# Tuning a minibinder against 8-oxo-dGTP diphosphatase

The starting design was an 88-residue minibinder modelled against 8-oxo-dGTP diphosphatase from Lactobacillaceae. All structures and binding outcomes here were computer predictions, not laboratory measurements.

Target sequence: MADEQNDIVIRQATRDFKLRVTGVLLDAAGNIAVNTAPQQDCVFLPGGKVKFGETSQAAIVREFIEELGIIVRAERLLAVTENLFSIAEKQVTEIGMTWLVTRVNQTQWGARDGWEQAVIWRSPTALDDLKPVVLQPVLRDLPLQPVHLMYHQK

Starting design: MVRVFLIEEEGLPTLIVFIKIKKDNVEEVLKEAMDFLDELMEKQKDDPDVQELAEEAKKEIKEAFKDVKRLLGDNGSGKFLLTLRRVR

Folding the sequences together gives this model.
């Protein structure tokens, strides 16, 4: 149960690597589920780190169970992102894989608290505060084939 | 925290159990998981596939939790995700 030990990450004194997945979940009106965080002026797609031994497809299903308390199906890959940035004196290289997901019909027992507190719904045209910024065009017009995106903070 | 999900894929049930625990609430969480599985079994008492999956889940959860207090450490927490379905 040492969950973080299985994450596909490299942590060093001055540099980090992470492999992440995120999911695009639409409601009936075409709005997109996004997370907010306290004291942040941005939103981001639900998701998390990929673990050793799982595909990104399996990882996004697991993350939606863990973070949002719902079962989703990973429909197709929308984007692969190379995201290079600095935070807290560390240089970060992050590979992100963004999946289109749909909710699966389910019967559920147990609390749903994280779902309602963590997620708000945004029009695809109202995502100027979404990070990483390179995903914003993808979310306005979902591609039919996966796209490769690169962001390098200078 | 415990979440239990029942879904149907291609006419067959899939049972999913997600559990988050801390060292100081292991027994309480285990009891909650067993109670939810019992509720599921009662509501699905006419479905023998669900009965078998729920009984298997109870056994696997109890086995996984036998040593969990020792493995978690003093400030440890853990997540457990179990997915069971019939194999054809």
């Amino acid at each position: 149960m040492a969950d973080e030990q299985n994450d596909i990450v490299i942590r060093q004194a001055t540099r980090d690597f992470k492999l992440r997945v995120t999911g695009v979940l639409l409601d009936a009106a075409g709005n997109i589920a996004v997370n907010t965080a306290p004291q942040q002026d941005c939103v981001f797609l639900p998701g998390g780190k990929v673990k050793f031994g799982e595909t990104s497809q399996a990882a996004i299903v697991r993350e939606f169970i863990e973070e949002l308390g719902i079962i989703v199906r990973a429909e197709r890959l929308l984007a692969v992102t190379e995201n290079l940035f600095s935070i807290a004196e560390k240089q970060v290289t992050e590979i992100g894989m963004t999946w289109l997901v749909t909710r699966v019909n389910q019967t559920q027992w147990g609390a749903r608290d994280g779902w309602e507190q963590a997620v708000i719904w945004r029009s695809p045209t109202a995502l100027d505060d979404l990070k990483p910024v390179v995903l914003q065009p993808v979310l306005r017009d979902l591609p039919l084939q996966p796209v490769h995106l690169m962001y390098h903070q200078k | 925290m415990v979440r239990v999900f029942l879904i149907e894929e291609e006419g067959l049930p899939t049972l999913i159990v997600f559990i988050k625990i801390k060292k100081d609430n292991v027994e309480e969480v285990l009891k909650e998981a067993m109670d939810f599985l019992d509720e599921l079994m009662e509501k699905q008492k006419d479905d023998p596939d669900v009965q078998e999956l729920a009984e298997e889940a109870k056994k696997e959860i109890k086995e996984a939790f036998k040593d969990v207090k020792r493995l978690l450490g003093d400030n440890g927490s853990g997540k457990f995700l179990l997915t069971l379905r019939r194999v054809r």

The binder's first strand paired with a target strand, its Val4 and Leu6 making backbone hydrogen bonds to target Trp109 and Thr107, respectively. Both joined Phe36 and Leu40, from the binder's first helix, around that tryptophan. Binder Phe5, Ile7 and Ile16 gathered at target Ile71, while binder Phe18, Lys79 and Leu81 met the target helix carrying Arg62, Ile65 and Glu66.

Each step made one or more swaps in the current lead, meaning the best design so far.

## Step 1: V2F, I16L and F36N

The V2F, I16L and F36N variant was predicted to lose much of its affinity, and had no reliable bound position. In the starting binder, Val2 had only grazed the target, Ile16 had touched target Ile71, and Phe36 had covered target Trp109 and Gly110. Trading that ring for a small polar amide may have hurt, but the swaps could not be judged separately.

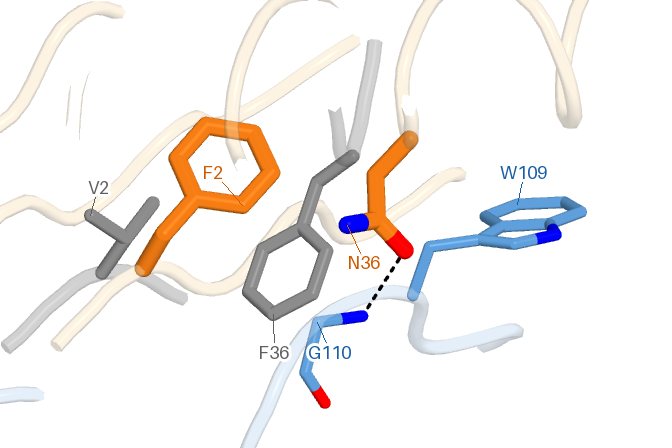
F36N and V2F beside target Trp109 and Gly110, with old side chains gray, new ones orange and target residues blue. Each close-up shows one of several predicted models, with close polar atoms joined by dashes; the text goes by what most predictions agree on, which may be fewer bonds.

## Step 2: F5T

For predicted binding, F5T was strongly unfavorable. Phe5, on the binder's first strand, had rested against target Gly69, Ile71, Gln106 and Gln108, and with threonine no convincing complex emerged. The short, polar side chain probably could not span that patch. The starting design remained the lead.

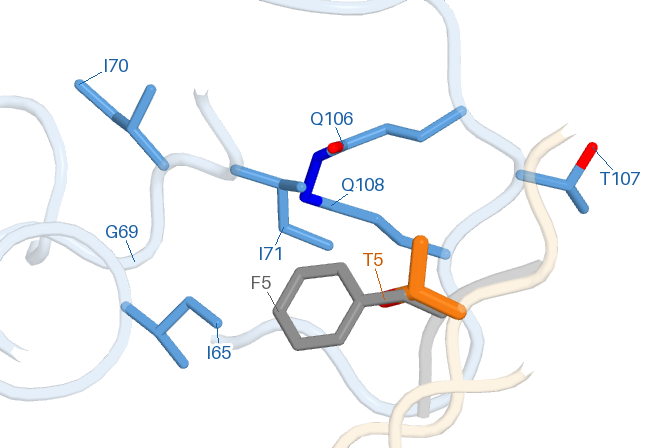
F5T among target Gly69, Ile71, Gln106 and Gln108.

## Step 3: F5W, G78Y and K79H

Once F5W, G78Y and K79H were made, the modelled interaction was badly undermined, leaving the binder's placement uncertain. Besides enlarging the ring at position 5, the swaps added bulk to the third strand and removed binder Lys79, which had formed salt bridges with target Asp3 and Glu66. Any of these could have been responsible, and the variant was dropped.

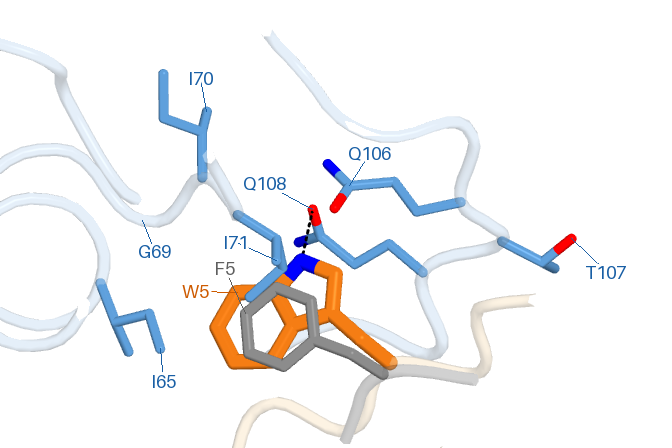
F5W among target Ile65, Gly69, Ile71 and Gln108.

## Step 4: L40M

In the L40M variant, predicted recognition of the target was better. Both side chains lay against target Trp109 from the binder's first helix, and binder Phe5 lost its contact with target Gln106, so the contacts did not explain the gain. Flexible, unbranched methionine may have fitted the indole ring more closely. This became the current lead.

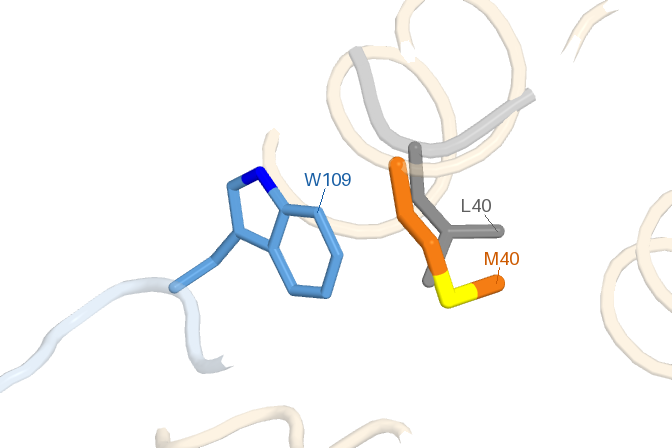
L40M next to target Trp109.

## Step 5: V4I and F18M

V4I and F18M greatly weakened predicted binding and were not kept. Binder Ile4 preserved the backbone hydrogen bond to target Trp109 but lost valine's packing against it. On the second strand, binder Met18 reached target Ile65, whereas phenylalanine had also covered target Glu66. Both swaps stayed hydrophobic, suggesting that shape mattered at one or both sites.

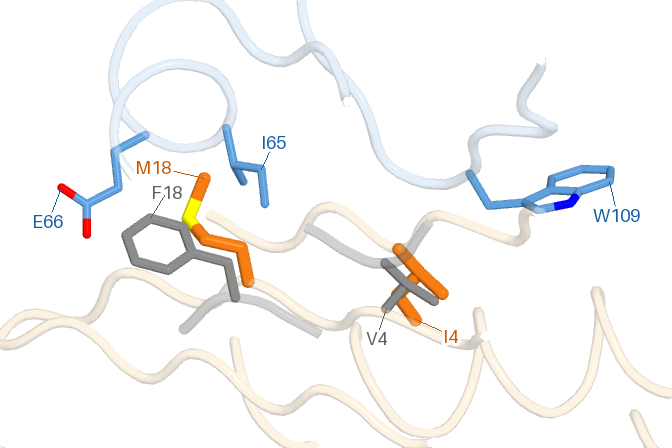
V4I and F18M with target Ile65, Glu66 and Trp109.

## Step 6: F18L

After F18L, the binder was expected to bind more loosely. Leucine still touched target Ile65 and Glu66, although binder Arg3 lost contact with target Gly69 and binder Lys43 with target Trp109. A broad, flat ring probably covered this helix better than a smaller, branched group. The lead kept Phe18.

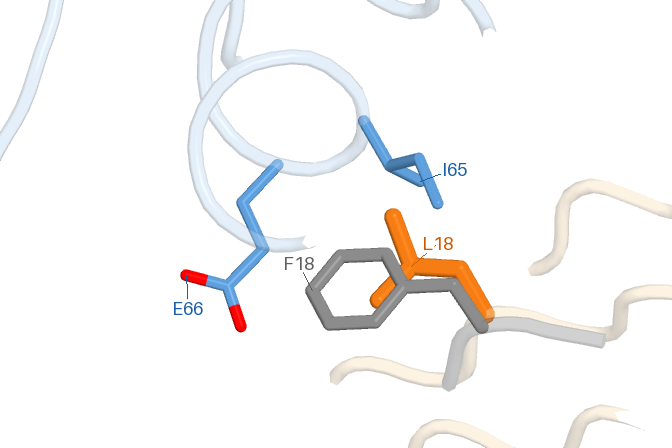
F18L beside target Ile65 and Glu66.

## Step 7: F65D and F80V

The F65D and F80V variant was predicted to keep roughly the affinity of the current lead, which stayed in place. Binder Phe65, on the second helix, and Phe80, on the third strand, had both leaned on target Met1. Neither replacement held a lasting contact, so the target's N-terminus seemed to contribute little.

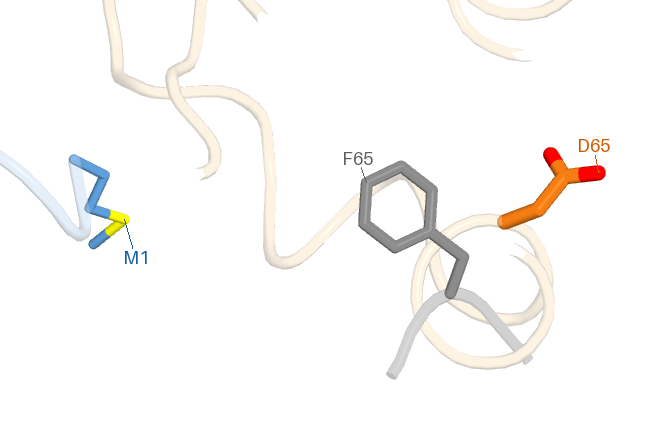
F65D with target Met1.

## Step 8: F18V, I21L and K43R

Together, F18V, I21L and K43R were highly unfavorable for computed binding and were discarded. Binder Val18 touched target Ile65 and Trp115 but not Glu66, and binder Leu81 lost target Ile65. Position 21 had no stable contact either way, and position 43 stayed against target Trp109. Given step 6, losing the Phe18 ring was the likeliest cause, though valine was not tested alone.

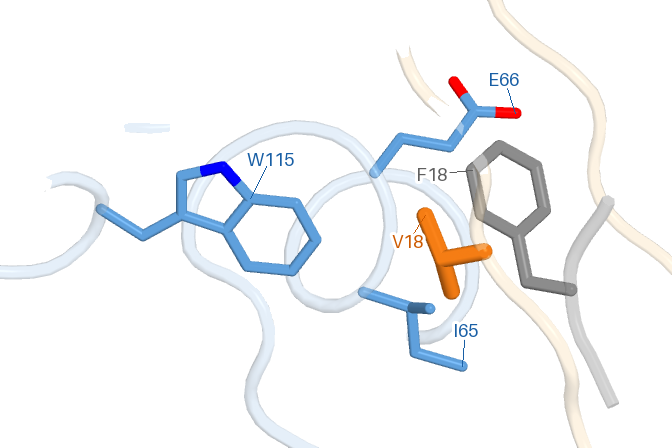
F18V with target Ile65, Glu66 and Trp115.

## Step 9: M40K

With M40K in place, the predicted interaction was severely undermined, and no dependable binding mode remained. Binder Met40 had nestled against target Trp109. Lysine is also long and flexible, but burying its charged tip in that hydrophobic cluster was probably costly. Methionine stayed.

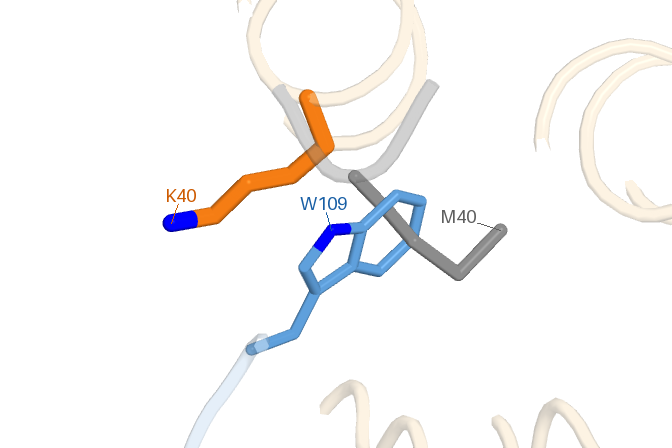
M40K with target Trp109.

## Step 10: V2S, K20E and E39M

In the V2S, K20E and E39M variant, modelled recognition was essentially intact. Binder position 2 still only brushed target Trp109 and Gly110, and position 20 had no persistent partner with either charge. On the first helix, binder Met39 touched target Trp109 as glutamate had. These sites appeared tolerant, and the lead was unchanged.

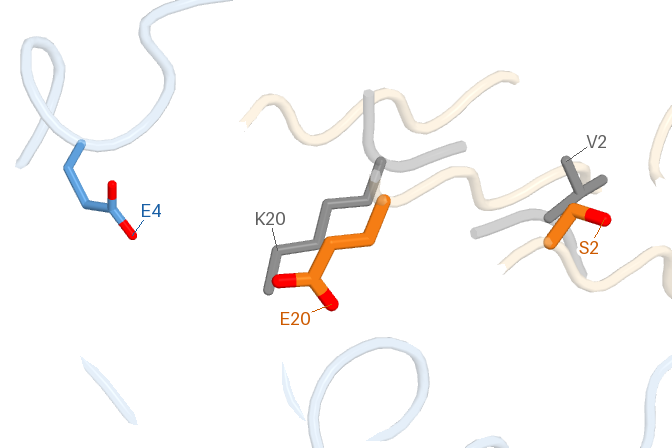
V2S and K20E with target Glu4.

## Step 11: R3N

R3N had no appreciable effect on predicted binding, so the current lead stood. Arg3, on the binder's first strand, had touched target Gly69 and Arg112, bringing like charges close. Asparagine instead hydrogen-bonded to target Gln108. The new bond and reduced repulsion may have offset the lost packing.

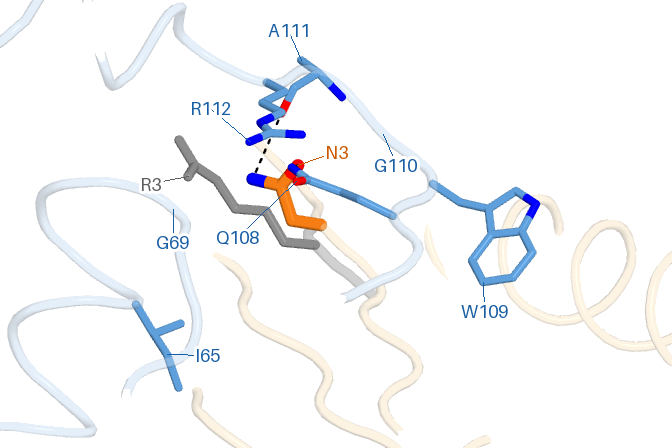
R3N near target Gly69, Gln108 and Arg112.

## Step 12: R3Q and M40K

After R3Q and M40K, the binder was expected to bind far more loosely, and could not be placed reliably. Glutamine removed the positive charge near target Arg112, but lysine again replaced the methionine facing target Trp109. Since M40K alone had done similar damage, this discarded variant said little about glutamine.

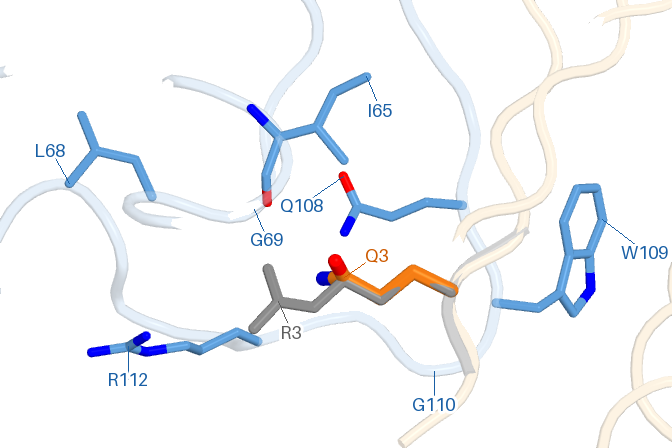
R3Q, with the variant overlaid on the earlier design's pose, near target Gly69, Gln108 and Arg112.

## Step 13: F5W and F36T

The F5W and F36T variant was predicted to gain affinity and became the current lead. Binder Trp5 kept contact with target Ile65, Gly69, Ile71 and Gln108, exchanging Ile70 for Gln106. Binder Thr36 retained target Trp109 but released Gly110. The start of the binder also engaged: its Met1 met target Ala111 and Trp115, and its Val2 formed a backbone hydrogen bond with that alanine.

The larger ring may have filled its patch better, or the smaller helix residue may have let the strand settle. Either way, tryptophan was acceptable here, hinting that its companion swaps had mattered in step 3.

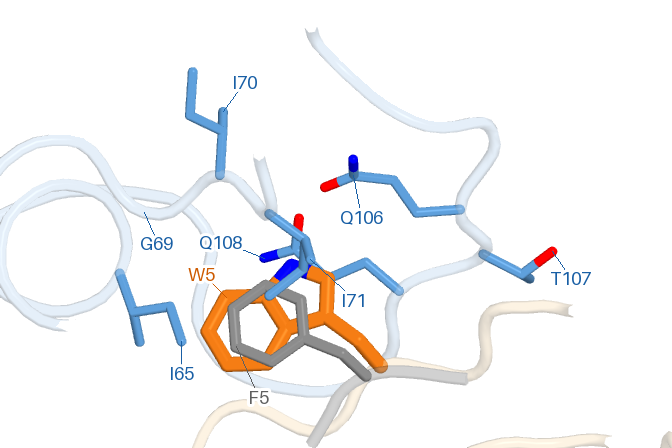
F5W with target Ile65, Ile70, Ile71, Gln106 and Gln108.

## Step 14: R3N, G73N and V87E

The combination of R3N, G73N and V87E was favorable for predicted binding, and all were carried forward. Binder Asn3 gave up arginine's contacts with target Arg112 and its salt bridge to Glu116. It kept a hydrogen bond to the backbone of target Ala111, added one to Gln108, and tucked against Ala111 and Trp115.

Binder loop positions 73 and 87 made no lasting target contact before or after. That pointed to Asn3, perhaps helped by the newly engaged strand end, but R3N had been neutral in step 11 and was not isolated here.

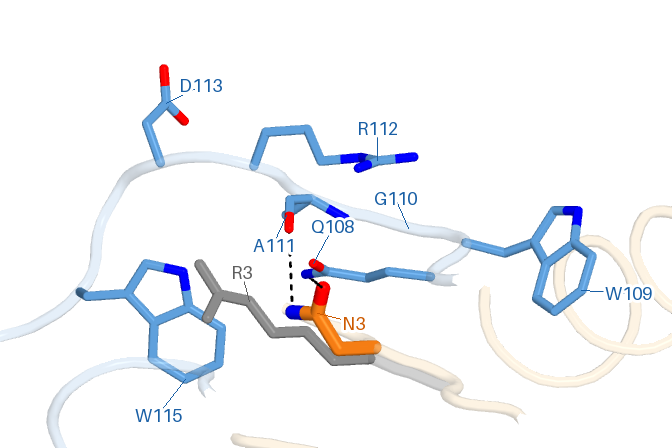
R3N among target Gln108, Ala111, Arg112 and Trp115.

## Step 15: W5F, T36N and Q44F

W5F, T36N and Q44F weakened modelled binding and were set aside. Binder Phe5 reached the same target residues as tryptophan. On the first helix, binder Asn36 still touched target Trp109, and Phe44 pressed against it where glutamine had hardly reached. The contacts did not account for the decline.

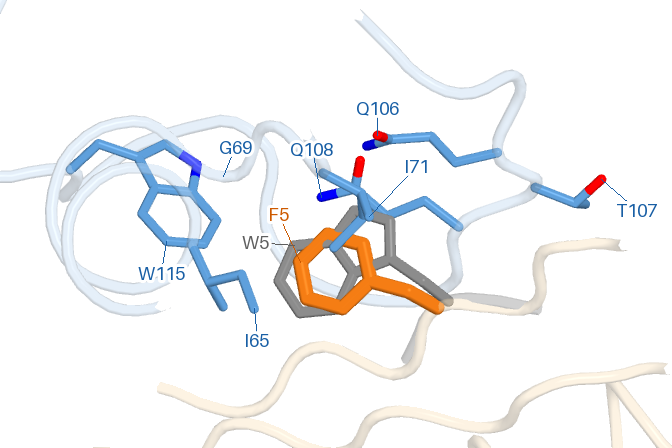
W5F with target Ile65, Ile71, Gln108 and Trp115.

## Step 16: L6Y

After L6Y, looser binding was predicted. Binder Tyr6 preserved the first strand's backbone hydrogen bond to target Thr107 but lost leucine's packing against target Trp109. The longer, rigid side chain probably could not fit beside the indole, so the lead kept leucine.

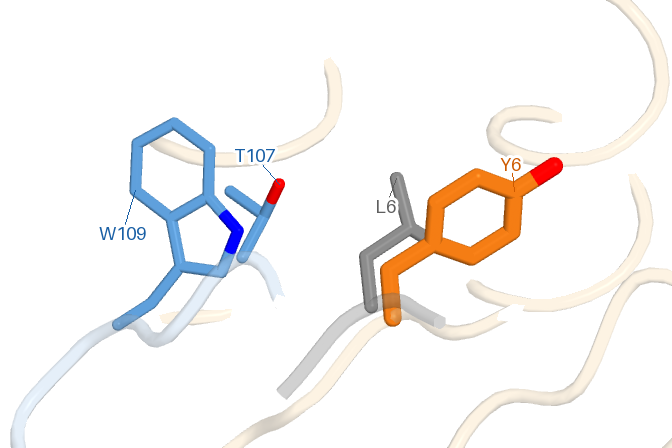
L6Y beside target Thr107 and Trp109.

## Step 17: K43E and L72F

The K43E and L72F variant was expected to roughly match the current lead's affinity, and was not adopted. On the first helix, binder Glu43 gained a hydrogen bond and packing with target Trp109, which lysine had only skimmed. In a loop, binder Phe72 just reached target Ala2. The added contacts brought no clear benefit, perhaps because glutamate had to shed water to make them.

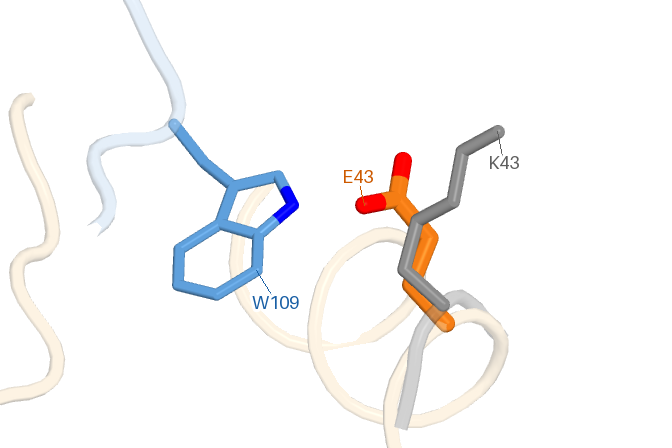
K43E next to target Trp109.

## The final design

The best design came from step 14 and carried R3N, F5W, F36T, L40M, G73N and V87E. Its predicted binding was far better than the starting design's, and its interface was modelled with confidence.

Final design: MVNVWLIEEEGLPTLIVFIKIKKDNVEEVLKEAMDTLDEMMEKQKDDPDVQELAEEAKKEIKEAFKDVKRLLNDNGSGKFLLTLRRER

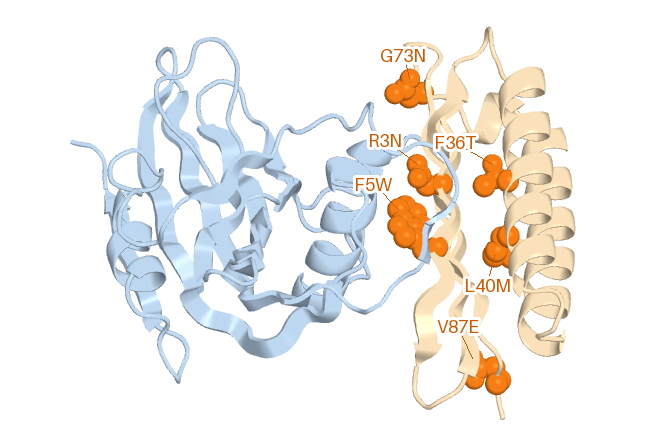
The whole final complex, with the target pale blue, the binder pale orange and side chains that differ from the start as orange spheres.

## What this target wants from a binder

The predictions favored a first strand that paired with target Ala111, Trp109 and Thr107 through the backbone of binder positions 2, 4 and 6. Around target Trp109, they favored compact aliphatic side chains at binder positions 4 and 6, and flexible, uncharged methionine at 40, the only swap to help on its own. Threonine served at 36 alongside binder Trp5.

Aromatic rings carried the neighboring surface: binder position 5 over target Gly69 and Ile71, with tryptophan in the best design, and binder Phe18 over target Ile65 and Glu66. A neutral hydrogen-bonding asparagine suited position 3. Binder Lys20 and Lys79 formed salt bridges with target Glu116 and Glu66, though their individual value was not established.

The predictions argued against threonine at 5, tyrosine at 6, nonaromatic replacements at 18 and lysine at 40. Contacts with the target's N-terminus appeared dispensable, and extra contacts with target Trp109 did not reliably improve predicted binding.